Designing a nanobody against an Amycolatopsis acyl carrier protein

The target is an acyl carrier protein from Amycolatopsis, a member of a family that holds growing acyl chains during biosynthesis. Its site is a mixed surface of loops and helices, with charged and nonpolar side chains close together.

Target sequence: MSTTEEQVRTLLIEKLRVKPDALGADVTLEELSFDSLVLIELSLLLEKRFGIRLAEGELTGEHSIAGVAELVDGKEAAVR

Starting nanobody sequence: EVQLVESGGGLVQAGGSLRLSCAASGFPFSDYPMYWYRQAPGKEREWVAAIYRSGRTKYADSVKGRFTISRDNSKNTVYLQMNSLKPEDTAVYYCNVSIYLGFGGVLDYWGQGTQVTVSS

On the target, loops supply Arg17, Val18, Lys19, Asp21, Ala22, Asp26, Val27, Ser33 and Phe34, while helices supply residues including Glu31, Leu32, Val38 and Glu41. Numbering runs sequentially along each chain and follows no antibody scheme.

All structures and outcomes here come from computation, and no affinity has been measured. Each step makes one change to the binder and compares it with the template, the best design so far.

Should we worry about what Phe103Val, in CDR3, does to binding? No, it is predicted to leave binding about the same, so the template stays. Phenylalanine lies against the target's Leu37, Glu41 and Leu44, and its backbone hydrogen-bonds to Glu41. Valine keeps only the Glu41 contacts. Elsewhere, the binder's Tyr100 gains contacts with the target's Arg17 and Lys19, while Ser98 and Trp110 let go of Lys19. The gains and losses may cancel.

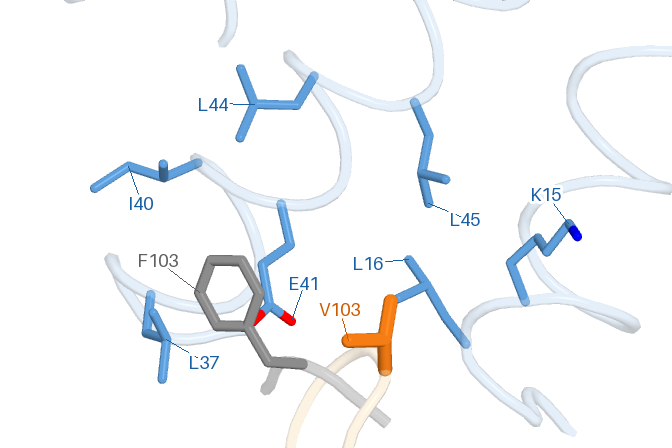
Phe103Val near the target's Leu37, Glu41 and Leu44, with the old side chain in gray, the new one in orange and target residues in blue. In every panel, a dashed line is a polar contact in that particular model; the text goes by what most predictions agree on, which may be fewer bonds.

Is Tyr35Trp, in CDR1, an upgrade over the template? No, it is a sideways move in predicted binding and is not kept. Tyrosine rests on the target's Ala22, and the larger tryptophan reaches Lys19 as well. The binder's Arg53 and Asn96 also pick up contacts, while its Lys58 leaves the target's Val27. There seems to be room for a bigger ring, but no clear reward for it.

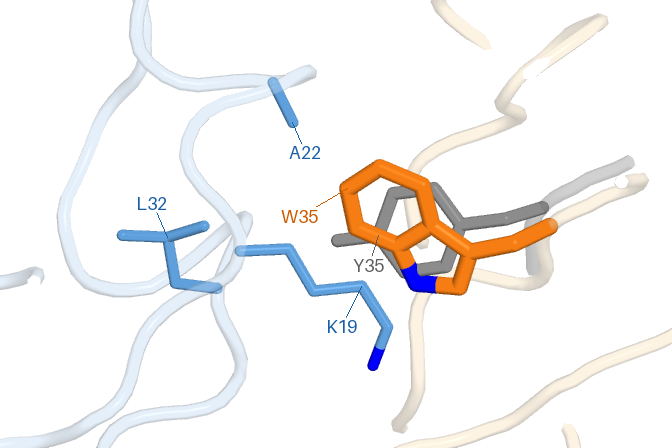
Tyr35Trp beside the target's Lys19, Ala22 and Leu32.

Does Pro33Thr, in CDR1, weaken or strengthen binding? It strengthens predicted binding and becomes the template. Proline sits against the target's Leu32. Threonine gives that up, but hydrogen-bonds to the backbone of Glu31 and uses its own backbone to bond to Ser33. The binder's Ser54 also settles against Glu31, while Tyr35 leaves Ala22. Proline has neither a hydroxyl nor a backbone NH, so threonine probably suits the exposed polar groups here better.

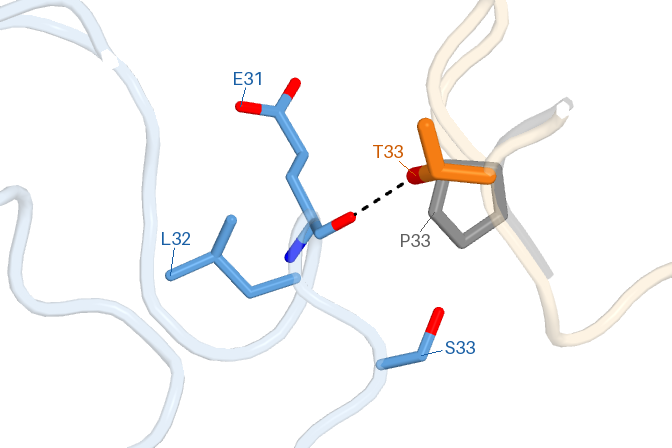
Pro33Thr beside the target's Glu31, Leu32 and Ser33.

What happens to binding if we go with Lys58Val, in CDR2? It is predicted to improve, and the change joins Thr33 in the template. Lysine forms a salt bridge with the target's Asp26, whereas valine packs against Ala22. The binder's Tyr35 and Tyr100 gain contacts with Lys19, though Thr33 loses its bond to Ser33 and Arg56 its bond to the Asp26 backbone. Since Arg56 still pairs with the charge of Asp26, a compact nonpolar contact may be worth more than another flexible positive side chain.

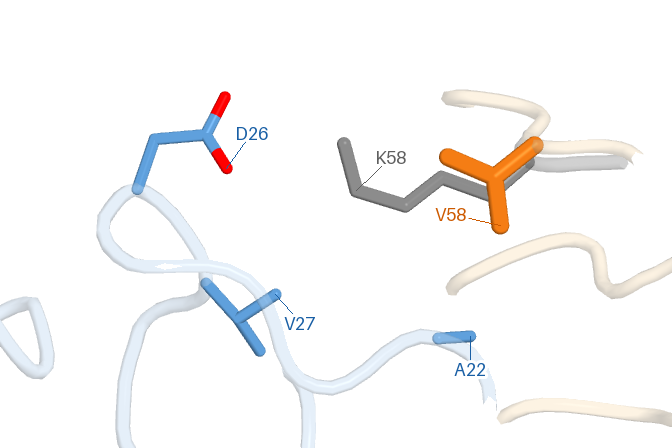
Lys58Val beside the target's Ala22, Asp26 and Val27.

Does Tyr52Thr, in CDR2, improve the fit to the target? No, predicted binding is far worse, and Tyr52 stays. Tyrosine lies across the target's Val27 and Glu31 and hydrogen-bonds to the backbone of Ala22. Threonine touches only Glu31, and the binder's Val58 loses Ala22 too. Threonine has a hydroxyl, but it is apparently too short to span this stretch.

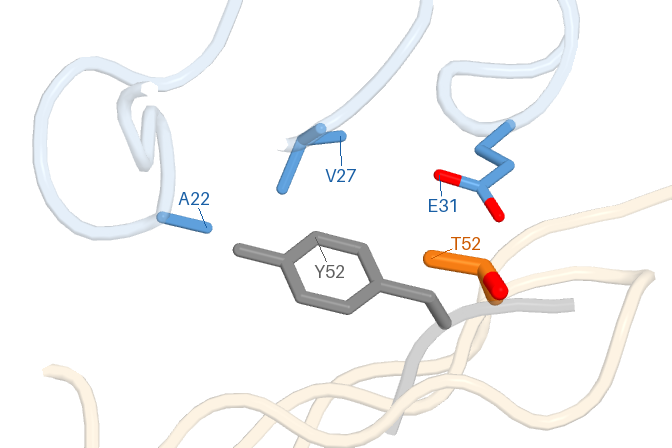
Tyr52Thr beside the target's Ala22, Val27 and Glu31.

Is Tyr35Val a reason to worry about binding? Yes, binding is predicted to fall sharply, so the change is dropped. In this template tyrosine leans on the target's Lys19, while valine makes no lasting contact. The binder's framework residues Tyr37 and Trp47 lose their packing on Asp21 and Ala22, respectively, and Arg56 trades its Asp26 salt bridge for a bond to that residue's backbone. With tryptophan tolerated earlier, this suggests that a large ring helps seat the target's loop.

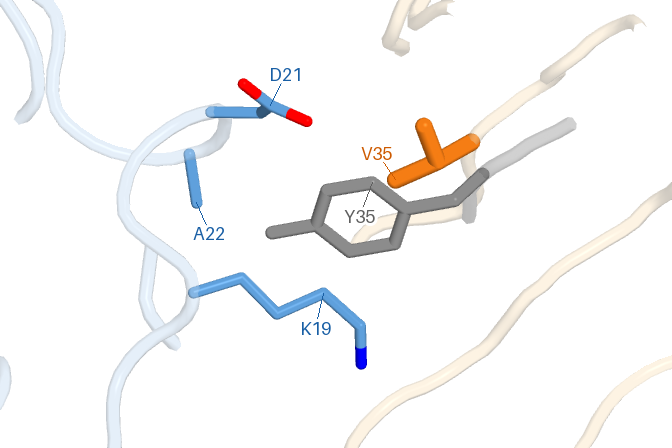
Tyr35Val beside the target's Lys19, Asp21 and Ala22.

Is Ser98Glu, in CDR3, an upgrade? No, it is a predicted downgrade, and serine remains. Serine hydrogen-bonds to the target's Lys19, and glutamate both packs against that lysine and forms a salt bridge with it. However, the binder's Asn96 and Tyr100 lose their hydrogen bonds to the same residue. With the binder's Asp108 already pairing with Lys19, a further acid may disturb more than it adds.

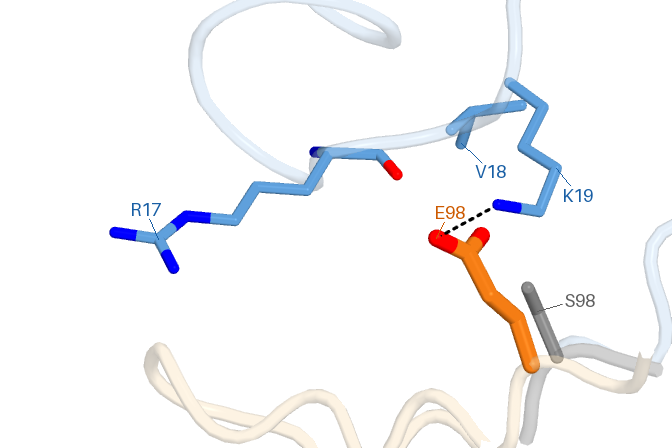
Ser98Glu beside the target's Arg17, Val18 and Lys19.

Does going back with Thr33Pro weaken or strengthen binding? It weakens predicted binding, so threonine stays. Proline recovers its contact with the target's Leu32 but gives up the hydrogen bond to the Glu31 backbone. The binder's Ser54 no longer packs on Glu31, and Tyr35 and Tyr100 lose contacts with Lys19. Threonine is thus favored with either lysine or valine at binder position 58, which supports a role for its hydrogen bonding.

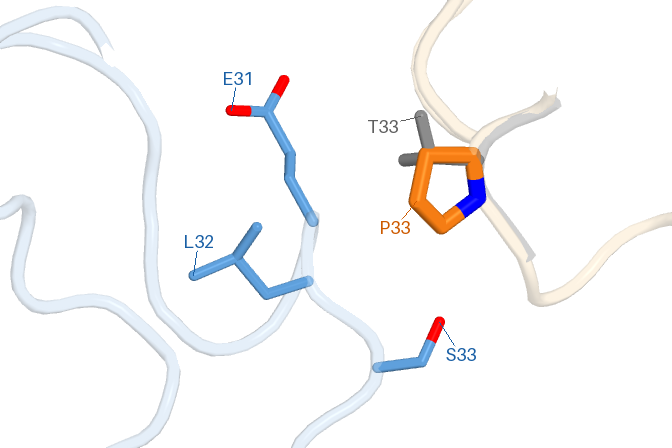
Thr33Pro beside the target's Glu31, Leu32 and Ser33.

What happens with Tyr100Glu, in CDR3? Predicted binding gets much weaker, and the template is unchanged. Tyrosine packs against the target's Val18 and Phe34 and hydrogen-bonds to the Lys19 backbone. Glutamate only grazes Leu16, Val18, Leu32 and Val38, and the binder's Asn96 loses its bond to Lys19. These nonpolar surroundings probably offer a carboxylate little in return for the water it must shed.

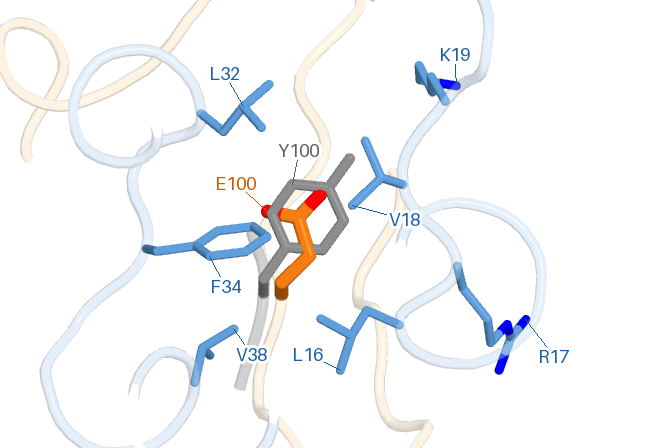
Tyr100Glu among the target's Leu16, Val18, Lys19, Leu32, Phe34 and Val38.

Does Leu101Phe, in CDR3, make the surfaces more complementary? No, binding is predicted to worsen, and leucine is retained. Both side chains merely brush the target's Leu37 and Val38, so the ring adds no real packing. Next door, the binder's Tyr100 loses its bond to the Lys19 backbone. The extra bulk may shift the loop, but the contacts do not clearly explain the decline.

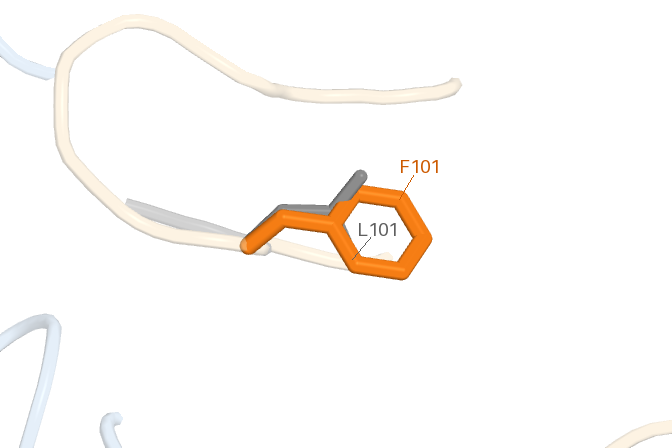
Leu101Phe, with no target residue close enough to be drawn.

Should Tyr100Gln worry us? No, predicted binding is about level, and the template keeps tyrosine. Glutamine still packs against the target's Phe34, though it loses Val18 and the bond to the Lys19 backbone. The binder's Ser98 now touches Lys19 without hydrogen-bonding to it. Glutamine is nearly the shape of glutamate but neutral, so the earlier drop probably owes more to the charge than to the missing ring.

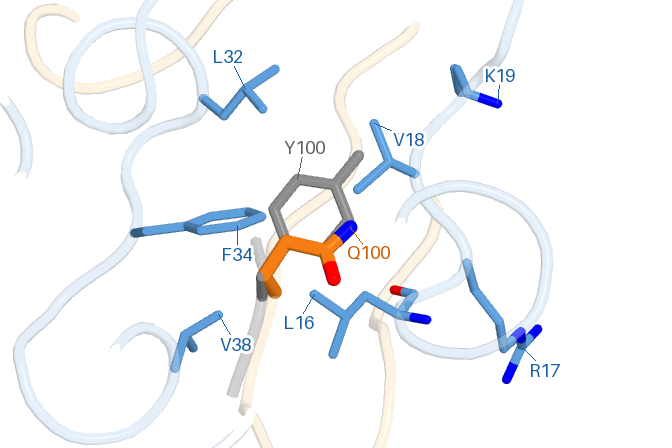
Tyr100Gln among the target's Val18, Lys19, Leu32 and Phe34.

Is Tyr100Asp an upgrade over the template? No, it is a large downgrade in predicted binding and is set aside. Aspartate loses tyrosine's contacts with the target's Val18, Phe34 and Lys19 and only skims Val38. Both acids fare badly where glutamine holds up, which suggests that this patch wants an uncharged side chain long enough to reach Phe34.

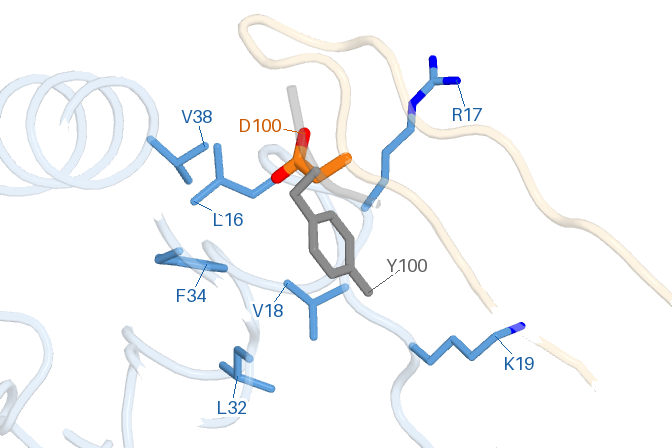
Tyr100Asp among the target's Val18, Lys19, Phe34 and Val38.

Does Arg56Lys, in CDR2, weaken or strengthen binding? It weakens it in the prediction, so arginine stays. Arginine forms salt bridges with both Asp26 and Glu31 of the target, whereas lysine keeps only Glu31. The charge is the same, but arginine's broad guanidinium group is probably better able to bridge the acids.

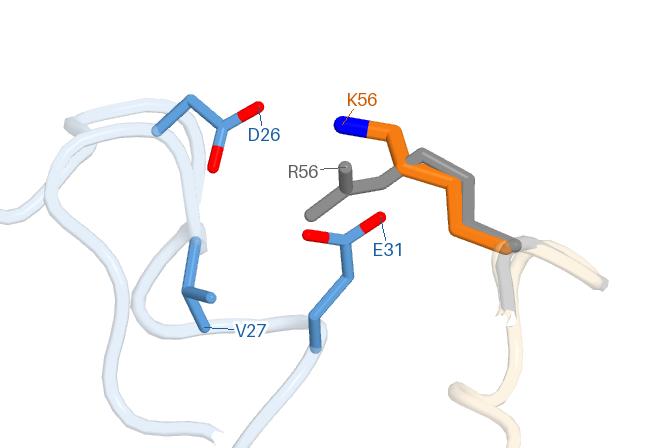
Arg56Lys beside the target's Asp26, Val27 and Glu31.

What does Tyr52Trp do to binding? Binding is expected to get weaker, and the change is not kept. Tryptophan retains the packing on the target's Val27 and Glu31 and extends it to Ala22 and Leu32. It loses the hydrogen bond to the Ala22 backbone, however, and the binder's Tyr100 loses its bond to Lys19. The decline is smaller than with threonine, suggesting that a ring supplies part of what is needed and a well-placed hydroxyl adds to it.

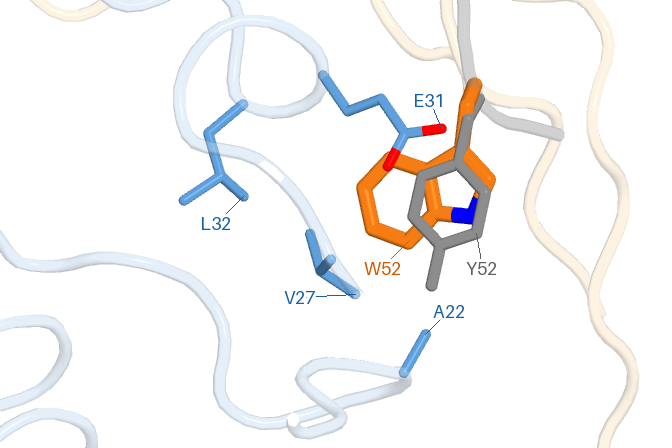
Tyr52Trp beside the target's Ala22, Val27, Glu31 and Leu32.

Does Tyr35Lys improve the match to the target? No, modelled binding worsens, and tyrosine remains. The ring rests on the target's Lys19, while the new lysine hardly reaches Lys19 or Asp21. The binder's Asn96, Ser98 and Tyr100 all lose their hydrogen bonds to Lys19. A flexible, positive side chain likely makes a poor support for another lysine, although it costs less than the short valine.

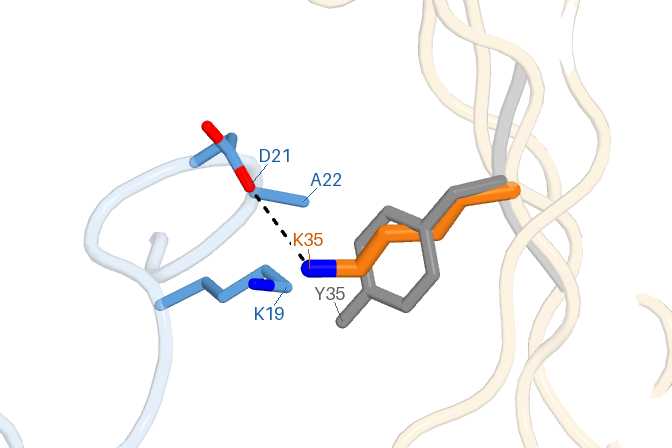
Tyr35Lys beside the target's Lys19, Asp21 and Ala22.

Need we worry about Phe103Val now that the template carries Thr33 and Val58? No, it is predicted to enhance binding and becomes the template. Phenylalanine here touches the target's Leu37 and Glu41, without its original Leu44 contact. Valine gives up Leu37 but keeps the packing and backbone hydrogen bond with Glu41. The binder's Tyr100 gains Arg17, while Ser54 stops packing on Glu31. The Arg17 contact also appeared when this change was neutral, so the contacts do not settle why it helps now. Its value seems to depend on the rest of the binder.

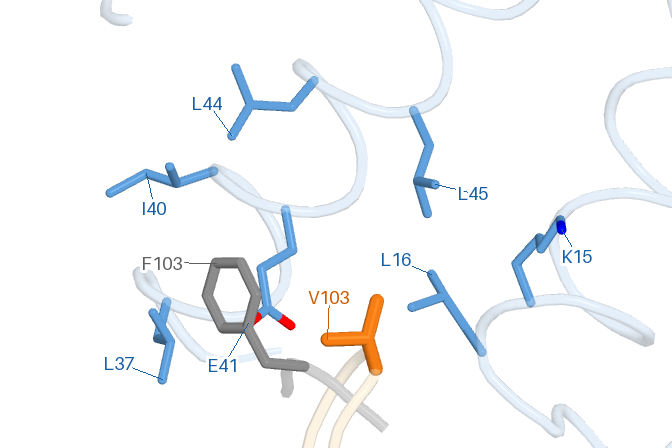
Phe103Val near the target's Leu37, Glu41 and Leu44.

Is Tyr52Ser an upgrade? No, it is a steep predicted downgrade, and Tyr52 is kept. Serine touches only the target's Glu31, losing Val27 and the bond to the Ala22 backbone. The binder's Tyr35, Tyr37 and Trp47 lose their packing on Lys19, Asp21 and Ala22, respectively, and new contacts from Thr33 and Arg53 do not make up for it. As with threonine, a short side chain seems unable to hold this part of the interface together.

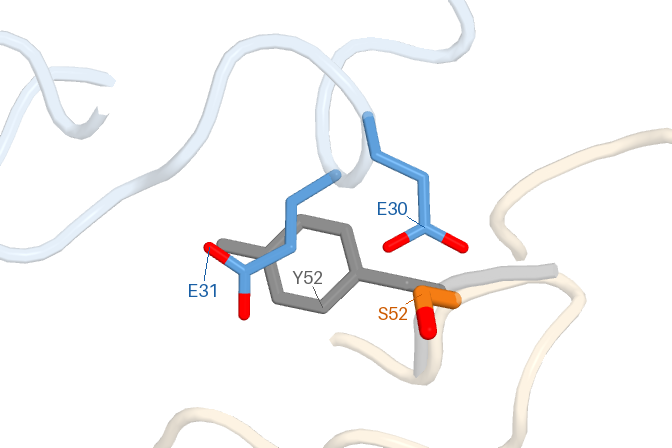
Tyr52Ser near the target's Glu30 and Glu31, with the old binder laid onto the new pose.

The best design overall carries Pro33Thr, Lys58Val and Phe103Val. Its predicted binding is far better than that of the starting nanobody, and its interface is modelled with confidence.

Final nanobody sequence: EVQLVESGGGLVQAGGSLRLSCAASGFPFSDYTMYWYRQAPGKEREWVAAIYRSGRTVYADSVKGRFTISRDNSKNTVYLQMNSLKPEDTAVYYCNVSIYLGVGGVLDYWGQGTQVTVSS

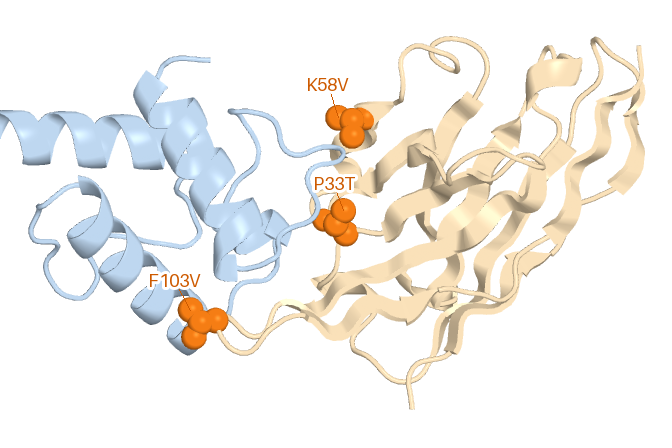
The whole final complex, with the target in pale blue, the binder in pale orange and the side chains that differ from the start as orange spheres.

The predictions favor a binder that grips the target's loop from Arg17 to Ala22 together with the acidic patch at Asp26 and Glu31. Around the target's Lys19, they favor a large aromatic side chain at binder position 35 and a small polar serine at 98, alongside Asn96 and Asp108, which were not varied. Position 52 does best with tyrosine, which both covers the target's Val27 and Glu31 and bonds to the Ala22 backbone. Arginine at 56 bridges the acids, threonine at 33 bonds to the Glu31 backbone, and valine at 58 rests on Ala22. Position 100 needs an uncharged side chain that reaches the target's Phe34, with tyrosine and glutamine about equal. At 103, valine keeps the backbone bond to Glu41 and is preferred once Thr33 and Val58 are present.

Above all, the predictions argue against short side chains at binder positions 35 and 52 and acids at 100. They also disfavor proline at 33, lysine at 35, 56 or 58, tryptophan at 52, glutamate at 98 and phenylalanine at 101. On this target, an added salt bridge or a larger side chain does not by itself improve predicted binding, so each is best judged together with what happens to the neighboring contacts.